Mutations in a minibinder against a bacterial NUDIX domain protein

The target was a bacterial protein of the NUDIX family, whose members typically hydrolyse nucleoside diphosphate derivatives.

Target sequence: MKFSLLQFPHMDDRIHTVGCVAFKDKSALLVLHGESAQHLTGVWGLPGGRLDEGEDLLDAAAREFEEETGLAADKSTMVKLPTIYQGDIKRKSGEILKTFWNVFLVKDFAGELRGSDETVPQWVPIEHVSKLANLLPNTENAILEALPLFQS

Starting binder, 89 residues: QNALDFLRKFIVEFQKESLKFAAKIIAEGGGSGEAKAAAKAYLKKAKKYTKKFEALSKRYSALGENLSQEKQDELKAEMLKLMAQFMSE

Modelled complex:
């Protein structure tokens, strides 16, 4: 590559974001986006979001998990999925958010589900996830990648 | 985006993680005969489901490597269903 003087038009300006997969029995924890959310109303996804300034990926994932679901993740049991997913996500503003999505399996957690105006957490049987009307990109792939890790 | 490629990678990871879990069963049981028997039973179940995932791969690849979006969605739904069954058994 030569180099510093060329701008490649295919260079991504993607930001790093995080997501969380948690299981209970045969259900996965999803969030339904409401009227106050930046994602489209009625879209399902995994708990997650952007990093705060100076935050590492693990800390961001644990924080977003608790903020969106009310559950406190045990960070010592969290496992980063090997795949970093790329997403182009259309937001209510019309913005296309371009991401490197870093997903963690949350093996252990405590507390009670608590929703908000922005998101409503819900346990969804994994065999029903594909029937949800709208899913954010890579939601099914992240759940599938996490399932073998959850068993072990 | 290619659901067939995803499934092929998933099968490799499923097998790898199944072997790790069987080793964990043995280690946590101190290498006992009971722990080894439990690990063997787990691996027998994991092998049964590996074959189910491989059959799914064969069935969908017979349609061509560039599946329609409808067929990709169907394939992911079938994978989730098989994982639910594996977890229940």
């Amino acid at each position: 590559m030569k180099f510093s003087l060329l701008q490649f038009p295919h260079m991504d300006d993607r930001i790093h974001t995080v997501g969380c997969v948690a299981f209970k029995d045969k259900s996965a924890l999803l969030v339904l986006h409401g009227e106050s959310a930046q994602h489209l109303t009625g879209v399902w996804g995994l708990p997650g979001g952007r990093l705060d300034e100076g935050e590492d990926l693990l800390d961001a994932a644990a924080r977003e998990f608790e903020e969106e679901t009310g559950l406190a993740a045990d960070k010592s049991t969290m496992v980063k999925l090997p795949t970093i997913y790329q997403g182009d996500i259309k937001r209510k503003s019309g913005e296309i958010l371009k991401t490197f999505w870093n997903v963690f399996l949350v093996k252990d957690f405590a507390g009670e589900l608590r929703g908000s105006d922005e998101t409503v957490p819900q346990w969804v049987p994994i065999e029903h996830v594909s029937k949800l009307a709208n899913l954010l990109p890579n939601t099914e792939n992240a759940i599938l990648e996490a399932l073998p890790l959850f068993q072990s | 985006q290619n659901a067939l490629d995803f499934l092929r990678k998933f099968i490799v990871e499923f097998q790898k993680e199944s072997l790790k879990f069987a080793a964990k069963i043995i280690a946590e049981g101190g290498g006992s005969g009971e722990a080894k028997a439990a690990a063997k039973a787990y691996l027998k179940k994991a092998k049964k489901y590996t074959k189910k995932f491989e059959a799914l791969s064969k069935r969908y690849s017979a349609l061509g490597e560039n599946l329609s979006q409808e067929k990709q969605d169907e394939l992911k739904a079938e994978m989730l269903k098989l994982m639910a069954q594996f977890m229940s058994e």

The site lay mainly along the target's last helix, from Glu140 to Gln151, and took in the terminal Ser152, Ile126 on a neighbouring helix and Lys26 in a loop. The starting binder faced it with helices 1 and 3. All structures and outcomes here came from a structural model, so they are plausible predictions that have not been checked by experiment. Each round mutated the best design so far, called the reference, beginning with the starting binder.

Round 1. F6W/L80K scored far below the reference. Binder Phe6, in helix 1, had rested on target Asn141 and Leu144, and Leu80, in helix 3, on target Ile126, Glu140 and Leu144. The variant could not be placed reliably on the target. A larger ring and a charge beside the same target leucine may each have disturbed the packing, but their effects could not be separated.

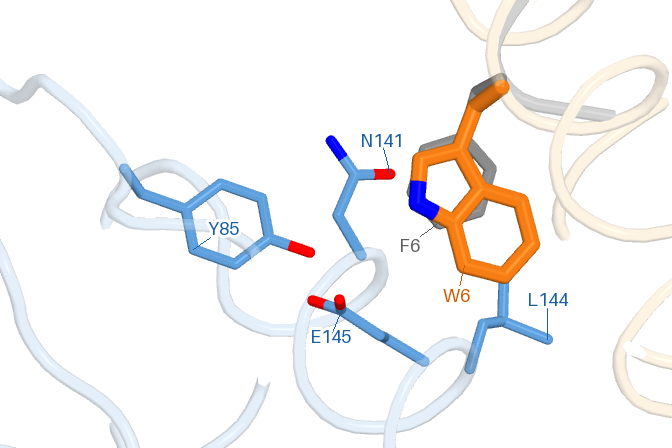
F6W overlaid on the reference pose, with the old side chain gray, the new one orange and target Tyr85, Asn141, Leu144 and Glu145 blue. These views use one predicted model apiece and draw its polar contacts as dashes; the text follows the consensus of the predictions, so the two can differ.

Round 2. With E17Y/F21L/M87Q, computed binding went down sharply. In helix 1, Glu17 had lain against target Pro148 and Leu149 and hydrogen-bonded to Ser152, while Phe21 had covered target Gln151 and Ser152. Met87, in helix 3, had touched target Lys26 and Leu147. Both ends of that surface changed together, and no dependable pose remained to show which mutation mattered.

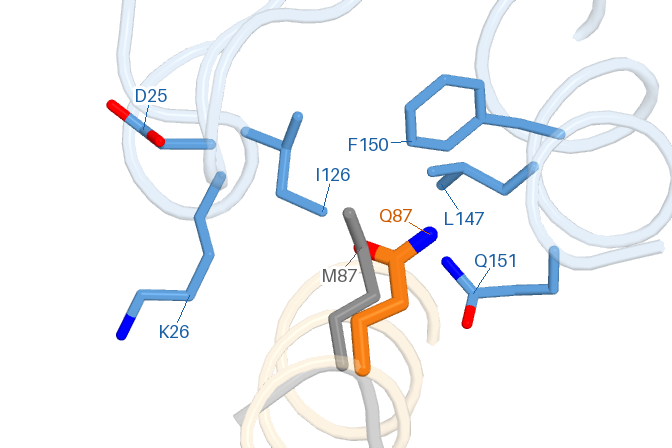
M87Q overlaid on the reference pose, near target Lys26, Leu147 and Phe150.

Round 3. E17W/F21Y was far inferior by the score. Both mutations faced the target's last few residues, and the model again found no convincing complex. Replacing the binder's flexible, hydrogen-bonding Glu17 with a bulky ring was a plausible cause, although the added hydroxyl at position 21 could have contributed.

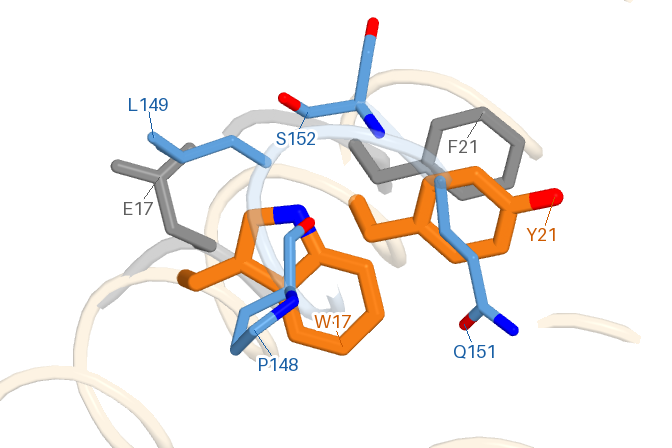
E17W/F21Y beside target Pro148, Leu149, Gln151 and Ser152.

Round 4. A35G scored above the reference and replaced it. Neither alanine nor glycine at this helix 2 position made lasting contact with the target. Elsewhere, binder Phe10 reached target Leu147, and Phe14 and Ser18 engaged target Gln151, the serine through a hydrogen bond. Binder Met87 left target Lys26. Removing the methyl group may have let the helices settle differently, an indirect effect at most.

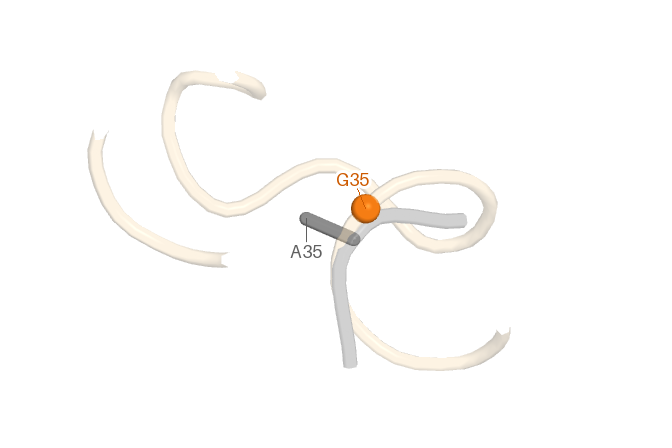
A35G, with no target residue near enough to be drawn.

Round 5. M79F/L80Q sent computed binding steeply down. These helix 3 neighbours had both pressed on target Leu144, with Leu80 also reaching target Ile126 and Glu140. No trustworthy pose emerged. A rigid ring and a polar amide probably suited this largely hydrophobic patch less well than methionine and leucine, though neither was tested alone.

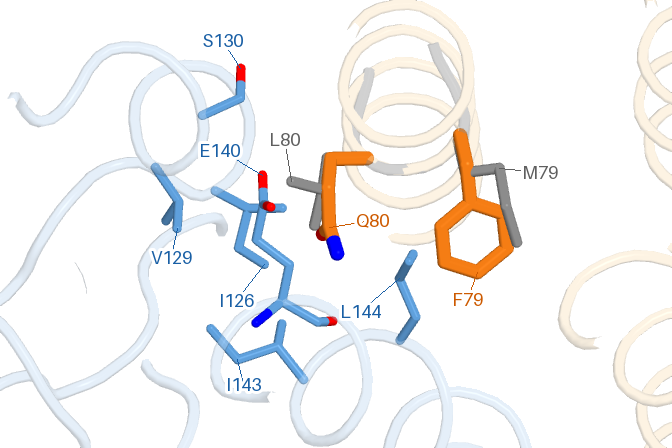
M79F/L80Q overlaid on the reference pose, near target Ile126, Glu140, Ile143 and Leu144.

Round 6. K76Q/A84Q scored well below the reference. In helix 3, Lys76 had donated a hydrogen bond to target Asn141, and Ala84 had sat against target Ile126. The variant's placement was too uncertain to interpret. Glutamine might have lacked the reach or charge needed at 76, or been too large at 84.

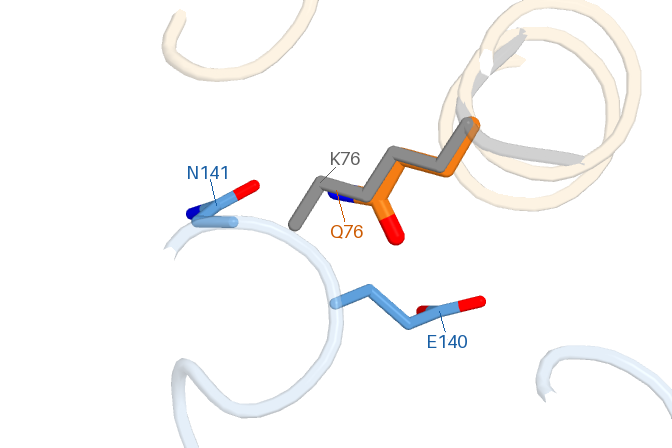
K76Q overlaid on the reference pose, beside target Glu140 and Asn141.

Round 7. E89D left computed binding essentially unchanged, and the reference was kept. The binder's last residue had no persistent target contact in either form. Shortening it while keeping its charge apparently mattered little.

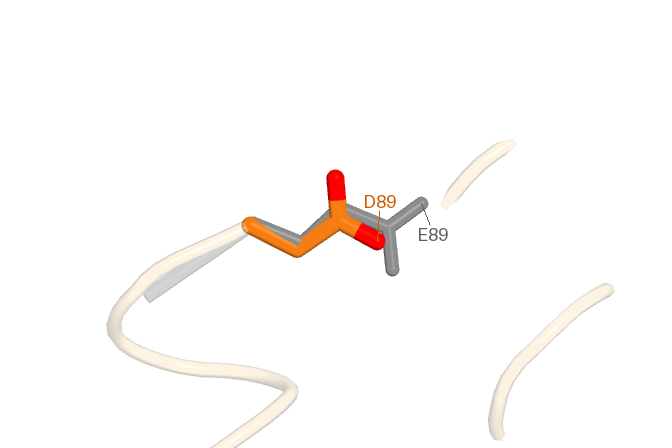
E89D, with no target residue within drawing range.

Round 8. L19K/F21K was superior by the score and became the reference, carrying A35G with it. Position 19, in helix 1, stayed off the target. Lys21 kept the phenylalanine's contact with target Ser152 but gave up Gln151. Binder Glu17, Lys76 and Ala84 gained packing against target Ser152, Leu144 and Glu127, respectively, while binder Phe10 lost target Leu147 and Phe14 loosened from Pro148 and Gln151. Lysine may have suited the polar, acidic chain terminus, or a less greasy binder surface may have helped. The pair shared the credit.

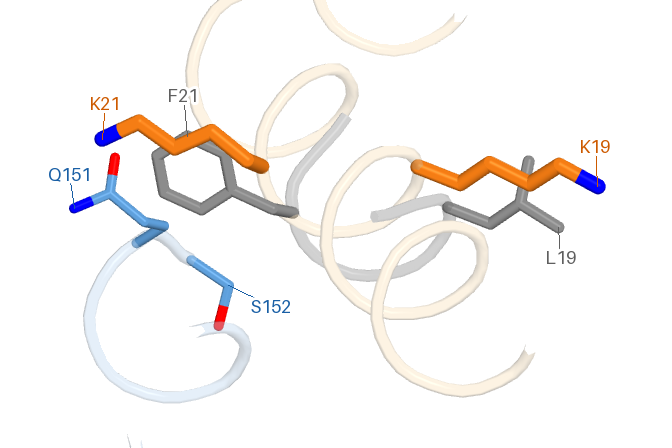
L19K/F21K, shown with target Gln151 and Ser152.

Round 9. For E17F/Y42F/F86A, computed binding dropped a long way. Binder Glu17 had packed along target Pro148, Leu149 and Ser152, hydrogen-bonding to the last. Tyr42, in helix 2, had grazed target Gln151, and Phe86, in helix 3, had leaned on it. The mutations removed two polar groups and a supporting ring around the target's tail, and the model no longer settled on a pose.

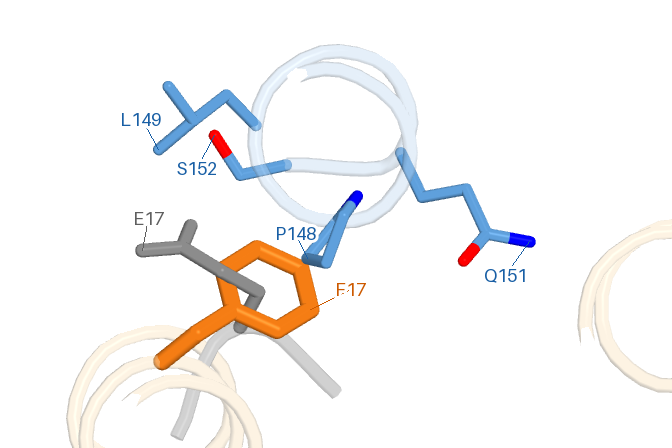
E17F near target Pro148, Leu149, Gln151 and Ser152.

Round 10. E17M scored below the reference. Methionine preserved the packing on target Pro148, Leu149 and Ser152 but lost the hydrogen bond to Ser152. Binder Lys76 also shifted from target Leu144 to Glu140. This single mutation suggested that filling the space at 17 was not enough, and that the polar tip contributed.

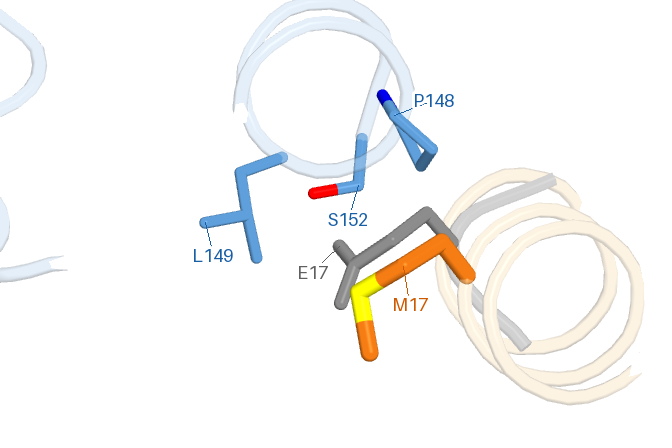
E17M against target Pro148, Leu149 and Ser152.

Round 11. F14W proved inferior by the score. Phe14, in helix 1, had only brushed target Pro148, whereas tryptophan lay against Leu147, Pro148 and Gln151 and made a backbone hydrogen bond to Gln151. Binder Phe6, Glu13 and Ser18 also gained contacts, but Phe86 lost target Gln151. The larger ring may have displaced that useful interaction, yet the mostly richer contacts did not readily explain the decline.

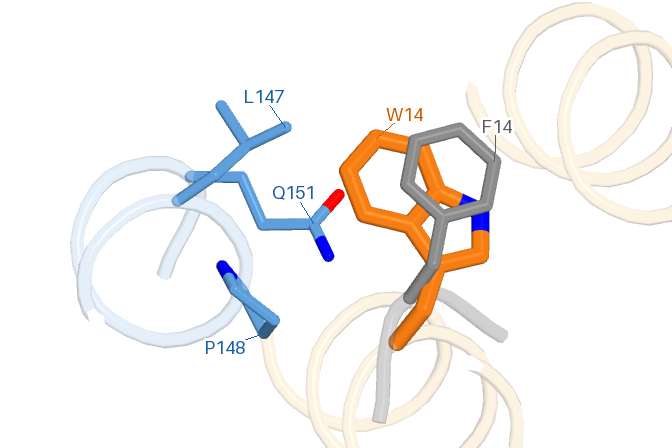
F14W beside target Leu147, Pro148 and Gln151.

Round 12. E17S scored about level with the reference and was not adopted. Serine kept target Pro148, gave up Leu149 and Ser152, and instead packed against and hydrogen-bonded to Gln151. Binder Phe14 and Tyr42 also engaged target Gln151, and binder Glu13 met target Pro148. Set beside methionine, serine suggested that a hydrogen bond to the target's tail mattered more at 17 than length or charge.

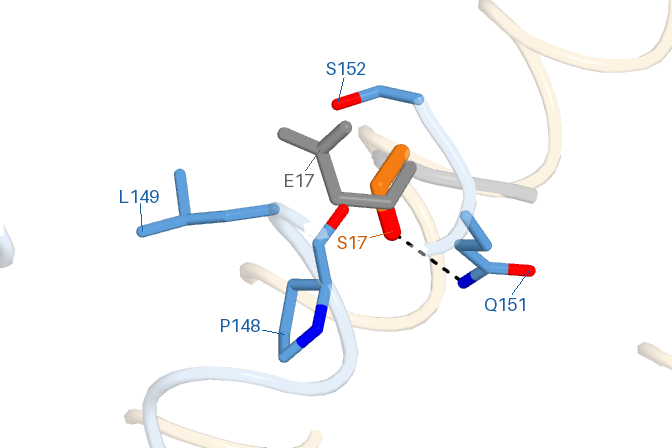
E17S with target Pro148, Leu149, Gln151 and Ser152.

Round 13. Computed binding went down heavily with F14Y/K21F/L80I. Tyr14 only skimmed target Pro148 and Gln151, the restored Phe21 covered Gln151 and Ser152, and Ile80 kept the same partners as leucine. Binder Lys24 and Tyr42 gained hydrogen bonds to the target's tail, but binder Glu17, Lys76 and Met87 lost packing on target Ser152, Leu144 and Lys26, respectively. Isoleucine's branch near the backbone may have altered the fit of helix 3, but the contacts did not single out a cause.

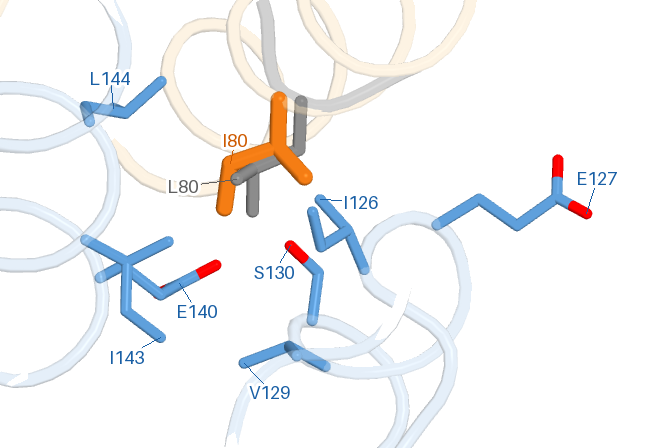
L80I among target Ile126, Glu140, Ile143 and Leu144.

Round 14. F6L/G33D/S68P scored above the reference, and all three mutations were carried forward. Leu6 touched target Asn141 and Leu144, as phenylalanine had. Position 33, in helix 2, and position 68, in a loop, stayed clear of the target. Binder Glu13 gained target Pro148, and Phe14 gained packing and a backbone hydrogen bond with target Gln151. Binder Glu17 and Lys21 stopped packing on target Ser152, and binder Met87 left target Leu147. A smaller residue at 6 may have reseated helix 1, or aspartate and proline may have steadied the fold.

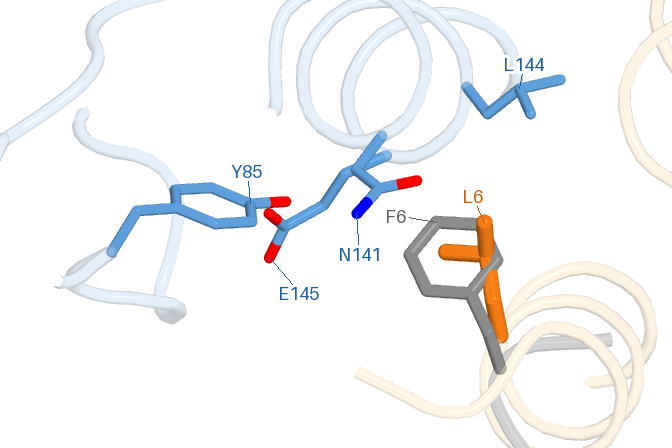
F6L near target Tyr85, Asn141, Leu144 and Glu145.

Round 15. K21N/M87V was markedly inferior by the score. Asn21 still touched target Gln151, as lysine had. Met87 had reached target Lys26 and Phe150, but the shorter valine made only glancing contact with Asp25 and Lys26. Binder Glu17 also lost its packing on target Gln151 and its hydrogen bond to Ser152. Either mutation could have driven the decline.

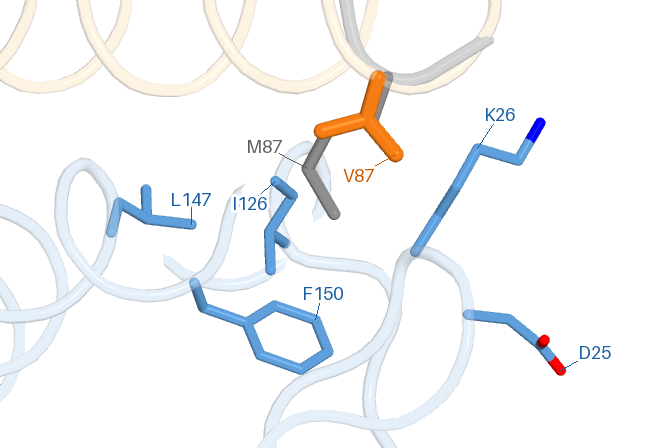
M87V with target Asp25, Lys26, Leu147 and Phe150.

Round 16. E17W/M79W/A84E fell far below the reference in score. Binder Glu17 had lined the target's tail and hydrogen-bonded to Ser152, Met79 had rested on target Leu144, and Ala84 on target Ile126 and Glu127. No credible complex was predicted. Crowding by the tryptophans and repulsion between binder Glu84 and target Glu127 were both possible.

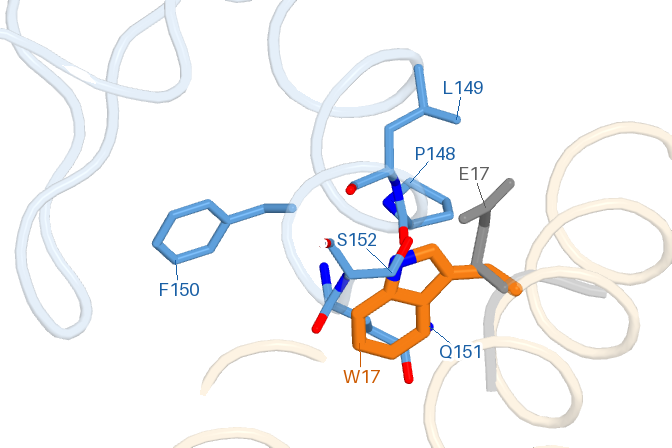
E17W overlaid on the reference pose, near target Pro148, Leu149, Gln151 and Ser152.

Round 17. With F10W, computed binding went down, and the reference stood. Tryptophan kept this helix 1 position's packing on target Leu144 and Pro148 and added a hydrogen bond to the Leu144 backbone. Binder Leu6, however, lost target Asn141. The extra bulk may have nudged helix 1 outward, costing more than the new bond returned.

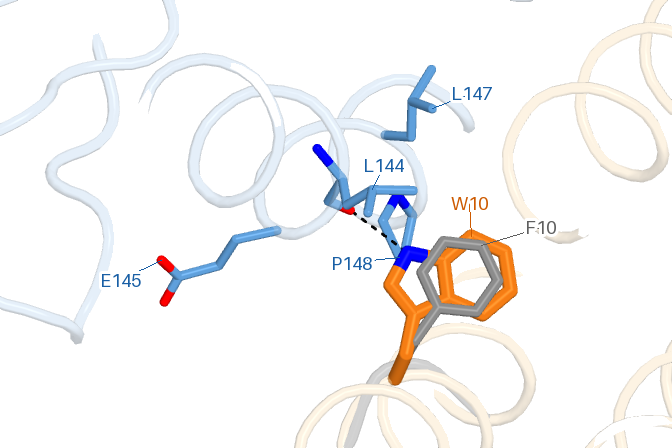
F10W against target Leu144, Glu145, Leu147 and Pro148.

The best design was that of round 14, carrying F6L/L19K/F21K/G33D/A35G/S68P. It scored far above the starting binder and had a confidently predicted interface.

Final binder: QNALDLLRKFIVEFQKESKKKAAKIIAEGGGSDEGKAAAKAYLKKAKKYTKKFEALSKRYSALGENLPQEKQDELKAEMLKLMAQFMSE

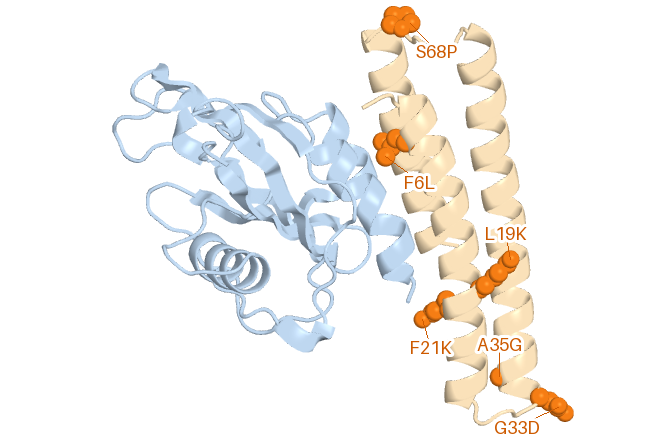
The final complex, with the target pale blue, the binder pale orange and side chains that differ from the start as orange spheres.

The predictions favored a closely fitted hydrophobic centre. Binder Leu6, Phe10, Met79 and Leu80 surrounded target Leu144, while Met83 spanned target Ile126 and Leu147. A small Ala84 sat against target Ile126 and Glu127, and the long Met87 reached target Lys26 and Phe150. At the edges, binder Lys76 and Ser88 hydrogen-bonded to target Asn141 and Lys26, respectively.

At the target's tail, the predictions favored a hydrogen-bonding residue at binder position 17, either glutamate or serine. Lysine at 21 was retained, although its benefit was never isolated. Target Gln151 was held by hydrogen bonds from binder Ser18, Tyr42 and the Phe14 backbone, with the rings of Phe14 and Phe86 packed alongside.

The clearest things to avoid, on these predictions, were tryptophan at binder positions 10 and 14, despite its added contacts, and methionine at 17. Aromatics at 17 or 79, replacements for Leu80 or Met87, and larger residues at 84 also accompanied large losses, but only in combination with other mutations, so those warnings were less certain.